User: What is the target?

Model: It is a GIY-YIG domain-containing protein, or possibly one domain of it.

User: Here are the sequences.

Target: MNWLVYLIRCSDGTLYTGITTDIERRLREHATGKGAKYFRGRQPVELLYLEEGHDRSSASKREIAIKRLRRTEKDLLPASTSNSLSRPDFALSWSPLLREVAVRQDPAATAP

Starting nanobody: EVQLVESGGGLVQAGGSLRLSCVASGIIGGTRLMAWYRQPPGNERDWVATILLSQTKYADSVKGRFTVSRDNAKNTLYLQMNSLEPEDTATYYCWDRRSDIWGQGTLVTVSS

In silico complex, binder last:
Amino acid sequence: MNWLVYLIRCSDGTLYTGITTDIERRLREHATGKGAKYFRGRQPVELLYLEEGHDRSSASKREIAIKRLRRTEKDLLPASTSNSLSRPDFALSWSPLLREVAVRQDPAATAP
Amino acid sequence: EVQLVESGGGLVQAGGSLRLSCVASGIIGGTRLMAWYRQPPGNERDWVATILLSQTKYADSVKGRFTVSRDNAKNTLYLQMNSLEPEDTATYYCWDRRSDIWGQGTLVTVSS
């Protein structure tokens, strides 16, 4: 589905977990005071983790699971294989060139 | 909609440096995923670098030589290219993921 689970490092060094259908819109909302209350007085600094392949229900369950992790466990998420941002082809999977290839092929087959 | 205009290309000798600029007609902000691509003569467009918030990623062929950055106040994306090689000869494009808009490109020619 089109739901994403994400982890943001904030300007005060804390970590924020959320879900969205549009990560760039949500980042802008957080950065401009129109997002979560948590960002009142905090800025998003780094998108550490982005997990694809969810519907709303599975994203919500995953969000809760991540929120329950200890900080030392959250710190391991960026390097995990479930993180779309850690893949060498991250920019390629988001590029229109990859989208054109994906249209000719099963989308799951074009996610290396 | 966003319009992108690249500039700063030209002829440079191997080992030289150039700084490319990409000026956007709308507010792009740091929360937009933007990228540089290049198209060598007679070849397909290749990914060069990506920027989102404070994060940057680079193709292996340019790591350590190229630096992507942006100035949000000027709505401008930059690509600093150092230690240029003849293989870097290409038309360079900037790309805004959210709008799926490309600039017109700026030609970089690196002579040996």
């Amino acid at each position: 589905m089109n739901w994403l689970v994400y982890l943001i490092r904030c300007s005060d060094g804390t970590l924020y977990t959320g879900i969205t259908t549009d990560i760039e819109r949500r980042l802008r909302e957080h950065a401009t005071g129109k997002g979560a209350k948590y960002f009142r007085g905090r800025q998003p600094v780094e998108l550490l983790y982005l997990e694809e392949g969810h519907d709303r229900s599975s994203a919500s369950k995953r969000e809760i699971a991540i929120k329950r992790l200890r900080r030392t466990e959250k710190d391991l998420l960026p390097a995990s294989t479930s993180n779309s941002l850690s893949r060498p082809d991250f920019a390629l999977s988001w590029s229109p060139l990859l989208r054109e290839v994906a249209v000719r092929q099963d989308p799951a087959a074009t996610a290396p | 909609e966003v319009q992108l205009v690249e500039s700063g290309g030209g002829l440079v000798q191997a080992g030289g440096s150039l700084r490319l600029s990409c000026v956007a007609s709308g507010i792009i902000g740091g929360t937009r995923l933007m990228a540089w691509y290049r198209q060598p003569p007679g070849n397909e467009r290749d990914w060069v670098a990506t920027i989102l918030l404070s994060q940057t990623k680079y193709a292996d062929s340019v790591k350590g030589r190229f630096t992507v950055s942006r100035d949000n106040a000027k709505n401008t994306l930059y690509l600093q290219m150092n230690s240029l090689e003849p293989e870097d000869t290409a038309t360079y494009y900037c790309w805004d993921r959210r709008s799926d808009i490309w600039g017109q490109g700026t030609l970089v020619t690196v002579s040996s």

Where is the site?

Model: On the target, it spans a helix carrying E24, L27 and R28, the V45–L47 strand, and helices and loops from L85 to L97. Numbering runs sequentially along each chain, without an antibody scheme. All structures and outcomes here are computed, not measured.

User: Do the replacements T31Y and K57Y render the binder less effective?

Model: Yes, it is predicted to be less effective. In CDR1, Y31 touches target L27 and R28 as threonine did. In CDR2, Y57 trades lysine's hydrogen bonds to the target's L85 and R87 backbone for packing on F90. That trade may be costly, but neither replacement is isolated.

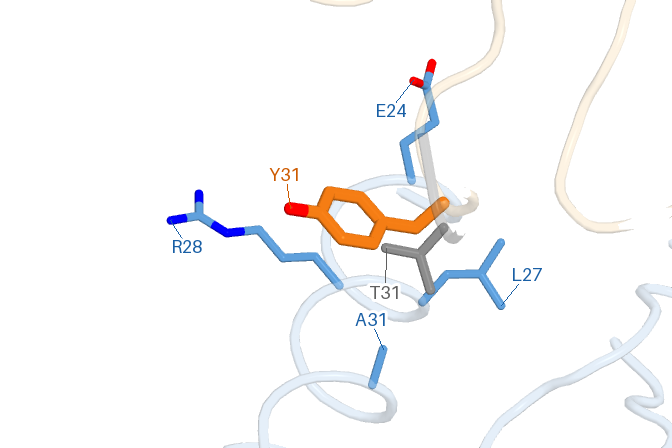
T31Y near target L27 and R28, with the old side chain gray, the new one orange and target residues blue. Here and below, any dashes link polar atoms that lie close in one sampled model; some don't hold up in repeat predictions, and the text doesn't count them.

User: Is the S99N variant an improvement over the running best?

Model: No, it is predicted to be on par, so S99 stays. Neither side chain at this CDR3 position makes steady contact with the target.

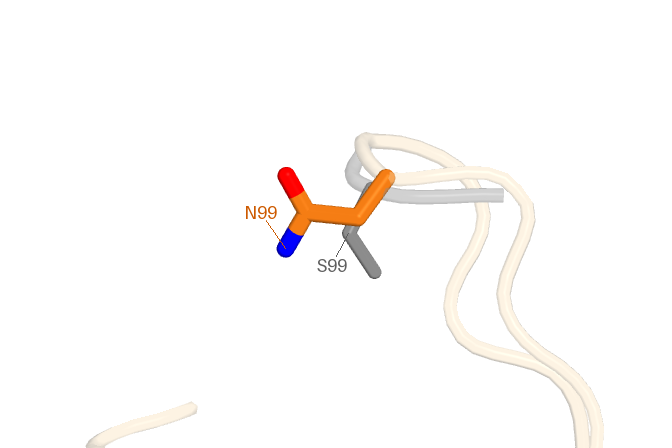
S99N, with no target residue close enough to draw.

User: Q55R: keep or toss?

Model: Toss; predicted binding worsens. In CDR2, glutamine packs against target E46 and L47 and hydrogen-bonds to the L47 backbone. Arginine instead touches L85 and bonds to its backbone. A charge may sit poorly among these leucines.

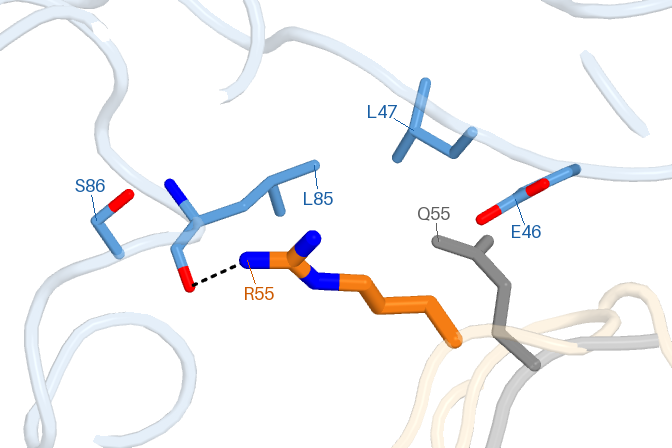
Q55R with target E46, L47, L85 and S86.

User: Do L33F and L52G together hurt or help?

Model: They hurt badly in the prediction, leaving no reliable pose. Binder L33 packs against target F90 and W94, and L52 against L27 and L47. Phenylalanine may crowd one patch while glycine empties the other.

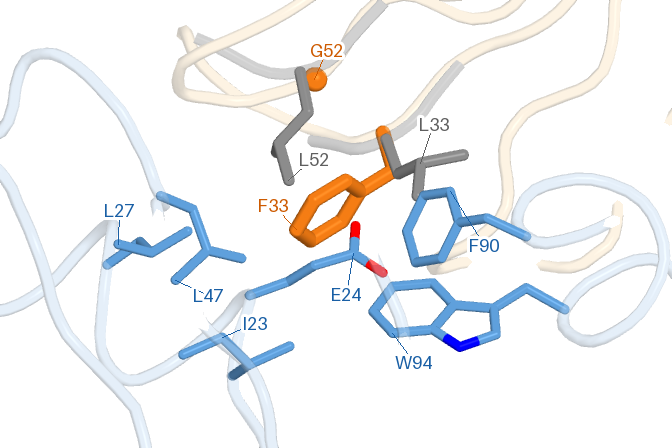
L33F and L52G overlaid on the earlier pose, with target L27, L47, F90 and W94.

User: Do T31W and R97D confer improved recognition?

Model: No, predicted recognition is far worse, with no dependable placement. R97 in CDR3 forms a salt bridge with target E24, which aspartate would likely repel. Tryptophan's bulk beside target L27 and R28 could also contribute.

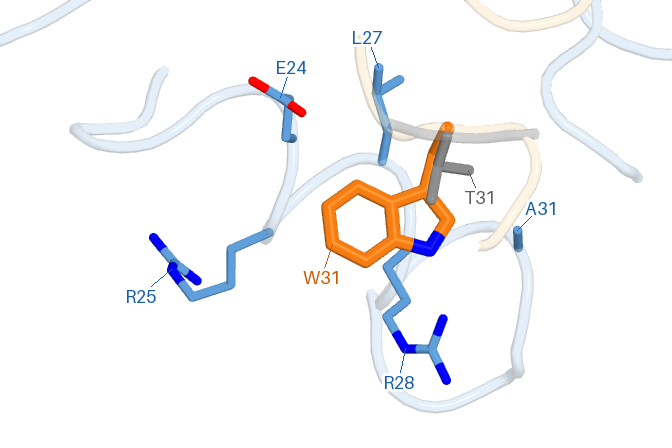
T31W overlaid on the earlier pose, near target L27 and R28.

User: Would Q55W disrupt binding?

Model: No, it enhances predicted binding and becomes the running best. Position 55 leaves target E46 and L47 to pack against L85 and F90. Covering that hydrophobic patch with a large ring apparently outweighs lost hydrogen bonds, including one between the backbones of binder S54 and target V45.

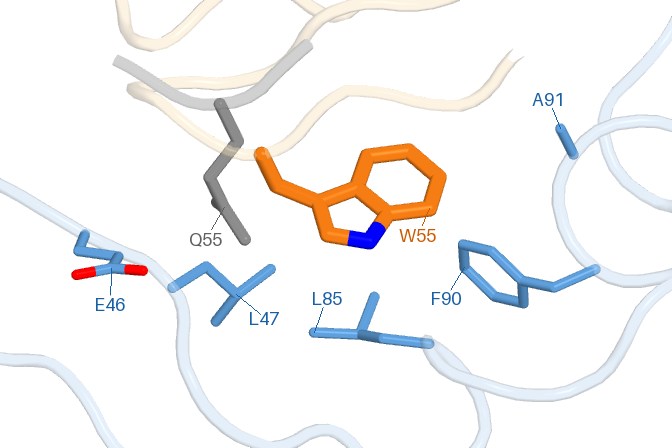
Q55W with target E46, L47, L85 and F90.

User: Do R32K and W55Q make the binder less effective?

Model: Yes, far less in the model, which finds no convincing pose. W55's packing is removed, but the starting design docks with Q55, so suspicion also falls on R32K in CDR1. R32 only grazes target E24, so its contacts don't explain this.

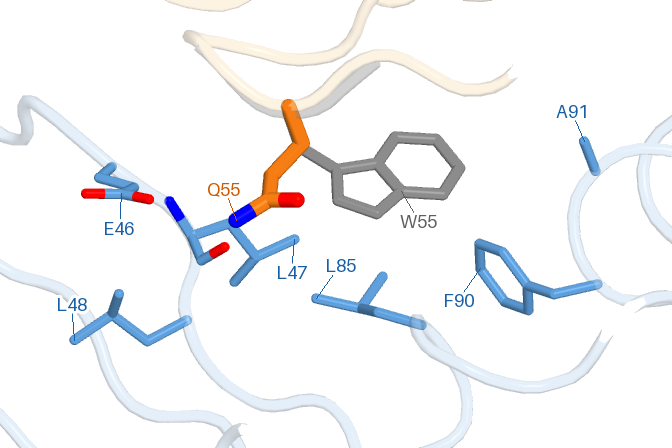
W55Q overlaid on the earlier pose, with target L47, L85 and F90.

User: Does the variant with T31I and R97L improve on the running best?

Model: No, it is a large predicted step backward, without a trustworthy pose. Leucine cannot reproduce R97's salt bridge to target E24, although the change beside target L27 and R28 may share the blame.

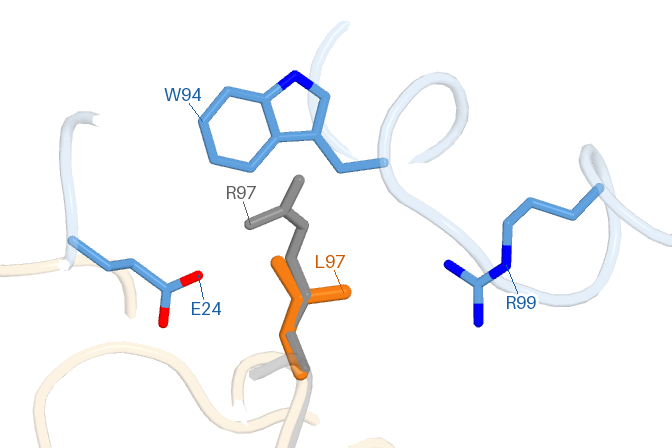
R97L overlaid on the earlier pose, near target E24 and W94.

User: L53V with R97V: keep or toss?

Model: Toss; predicted binding worsens sharply and no pose is convincing. L53 in CDR2 nestles against target L27 and P44 through L47. Valine shortens that reach at 53 and removes the charge at 97; either could matter.

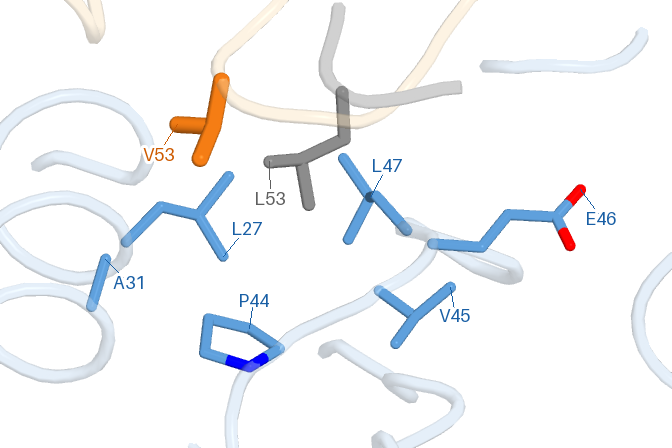
L53V with target L27 and P44 through L47.

User: Does R97S alone hurt or help?

Model: It hurts predicted binding greatly. Serine still touches target W94 and hydrogen-bonds to E24, but the salt bridge is gone. Binder R98 also loses its bridge to target D22 and sits near the like-charged R28. A neutral hydrogen bond seems a poor substitute for R97's charge.

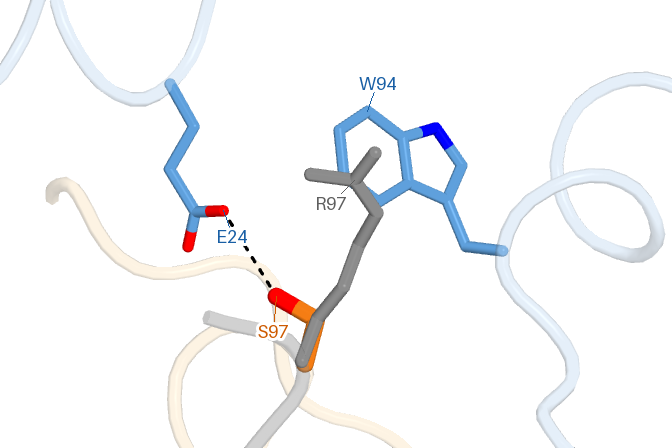
R97S with target E24 and W94.

User: Does S54F improve recognition?

Model: No, predicted recognition worsens. In CDR2, serine only brushes target V45 and E46, whereas phenylalanine packs against V45. Despite the added contact, bulk may fit poorly beside this strand.

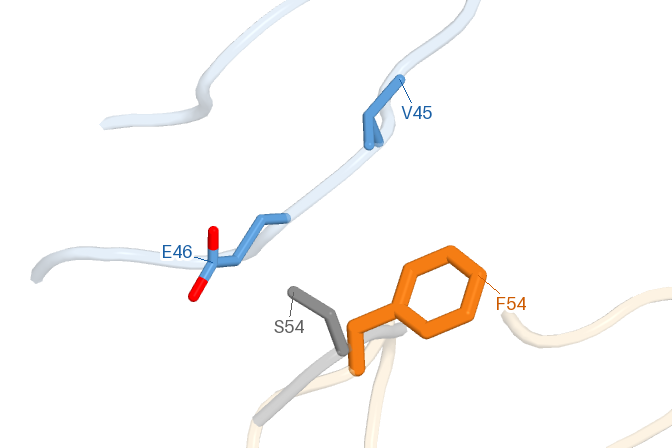
S54F with target V45 and E46.

User: Would L53D disrupt binding?

Model: Yes, severely by prediction, and the binder has no reliable placement. Aspartate would put a negative charge against the target's hydrophobic L27, V45 and L47, and near its acidic E46, which probably explains the loss.

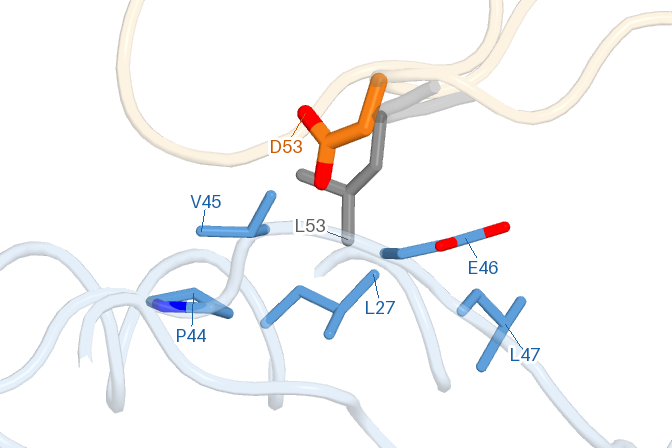
L53D overlaid on the earlier pose, with target L27 and P44 through L47.

User: Does L33P render the binder less effective?

Model: Yes, predicted binding weakens. Proline retains the packing on target E24 and W94, but the backbone hydrogen bond to E24 disappears. Proline has no backbone NH to donate, a likely cause.

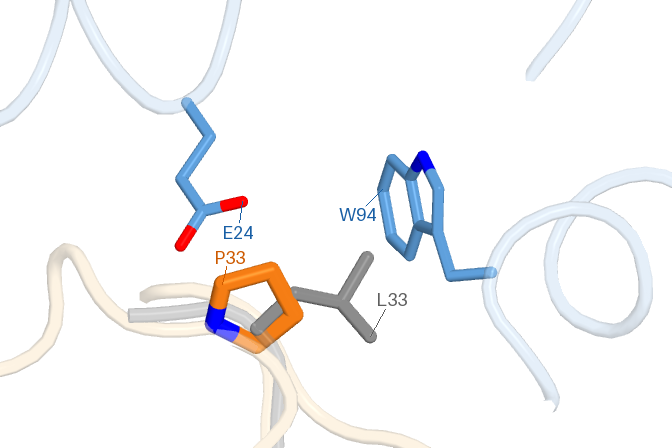
L33P with target E24 and W94.

User: Is the L53Y variant an improvement?

Model: No, it is a big step backward in the prediction. Tyrosine gains a hydrogen bond to the target's P44 backbone but loses leucine's packing on E46 and L47. Distant contacts go too, such as binder Y37 on target L97, suggesting that the larger ring shifts the binder.

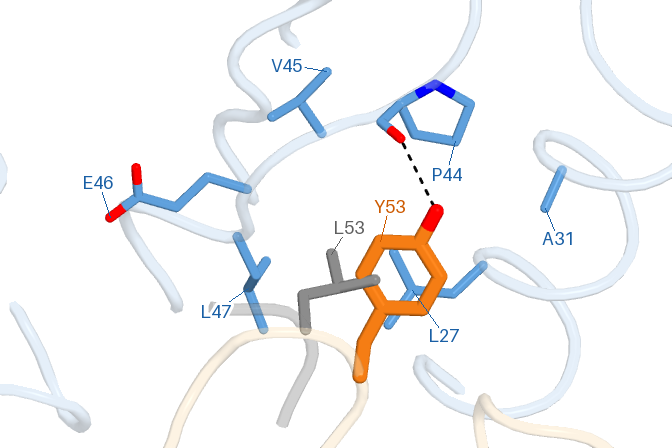
L53Y with target L27 and P44 through L47.

User: L52H with R98K: keep or toss?

Model: Toss; predicted binding is far worse, with no credible pose. Histidine brings polarity against target L27, and lysine may alter R98's salt bridge to target D22. Their effects can't be separated.

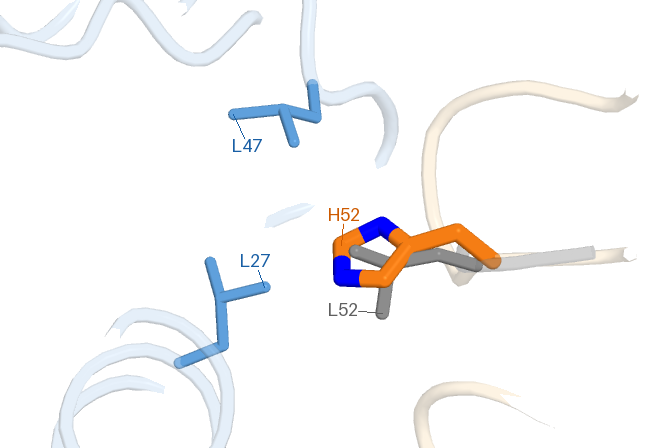
L52H overlaid on the earlier pose, near target L27 and L47.

User: Does S54G hurt or help?

Model: It helps predicted binding, giving a new running best. Glycine, like serine, scarcely meets target V45 and E46, but its neighbors gain. Binder L52 packs on target L47, L53 forms a backbone-to-backbone hydrogen bond with L47, and W55 reaches A91. Glycine's flexibility may let CDR2 settle against the strand.

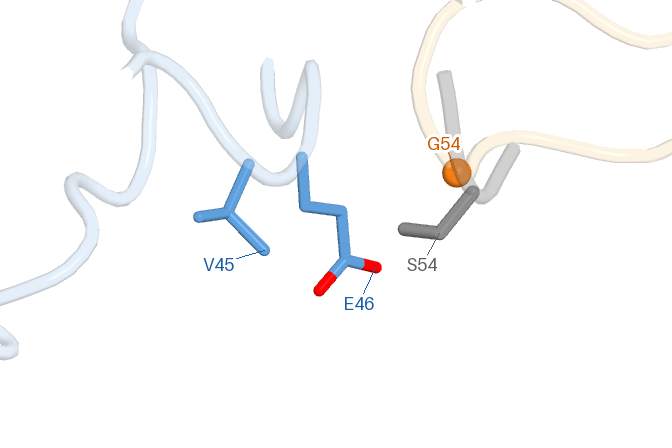
S54G with target V45 and E46.

User: Do L33I and D100N confer improved recognition?

Model: Yes, predicted recognition improves, and both join the running best. I33 keeps the backbone bond to target E24 and the W94 contact, and adds packing on E24. Binder T50 and W55 now also touch W94, though R98's bridge to D22 is lost. In CDR3, N100 drops a charge and, like aspartate, just skims target P96. Neither replacement can take sole credit.

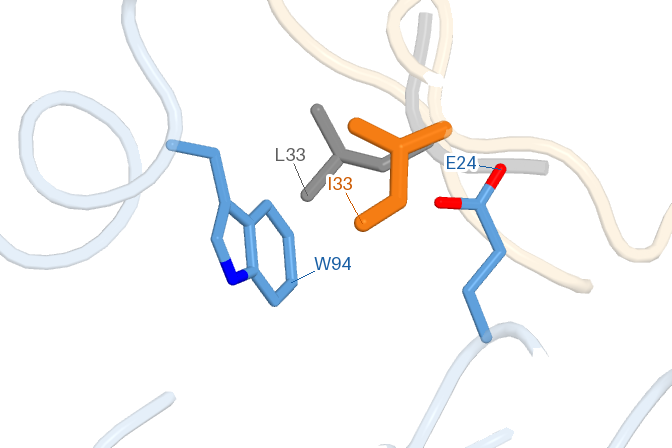
L33I with target E24 and W94.

User: Would W95M disrupt binding?

Model: No, predicted binding looks undisturbed, and W95 stays. Both side chains at this CDR3 position rest on target P96. Binder R98 gains salt bridges to D22 and E24 while other contacts slip, including K57's bond to S86, for no net benefit.

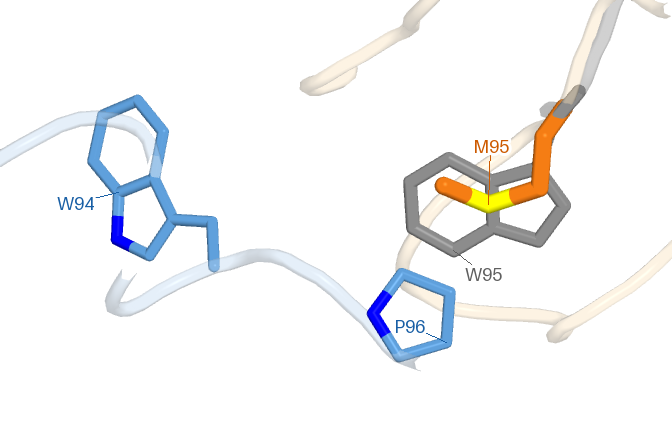
W95M with target W94 and P96.

User: Which design is best overall?

Model: The one carrying L33I, S54G, Q55W and D100N. It is predicted to bind far better than the start, with a confidently modelled interface.

Final sequence: EVQLVESGGGLVQAGGSLRLSCVASGIIGGTRIMAWYRQPPGNERDWVATILLGWTKYADSVKGRFTVSRDNAKNTLYLQMNSLEPEDTATYYCWDRRSNIWGQGTLVTVSS

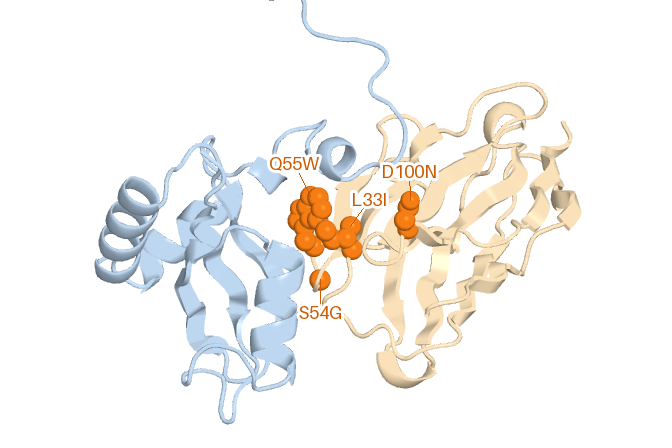
The final complex, with the target pale blue, the binder pale orange and side chains differing from the start as orange spheres.

User: What does this target want from a binder?

Model: The predictions favor hydrophobic packing anchored by a charge pair. Binder R97 supplies the positive charge for target E24, while position 33 suits an aliphatic residue whose backbone can bond to E24. In CDR2, they favor leucines at 52 and 53 against target L27 and the V45–L47 strand, a flexible glycine at 54, and tryptophan at 55 over L85, F90, A91 and W94. Binder K57 adds a hydrogen bond to the target's backbone, and framework Y37, W47 and W102 cover the stretch from A91 to L97. Position 99 tolerates asparagine, and 95 methionine.

They disfavor losing the charge at 97, proline at 33, aspartate or tyrosine at 53, bulk at 54 and arginine at 55. Replacements at 31, 32, 52, 57 and 98 fare poorly only as parts of pairs, so caution there is less firmly grounded.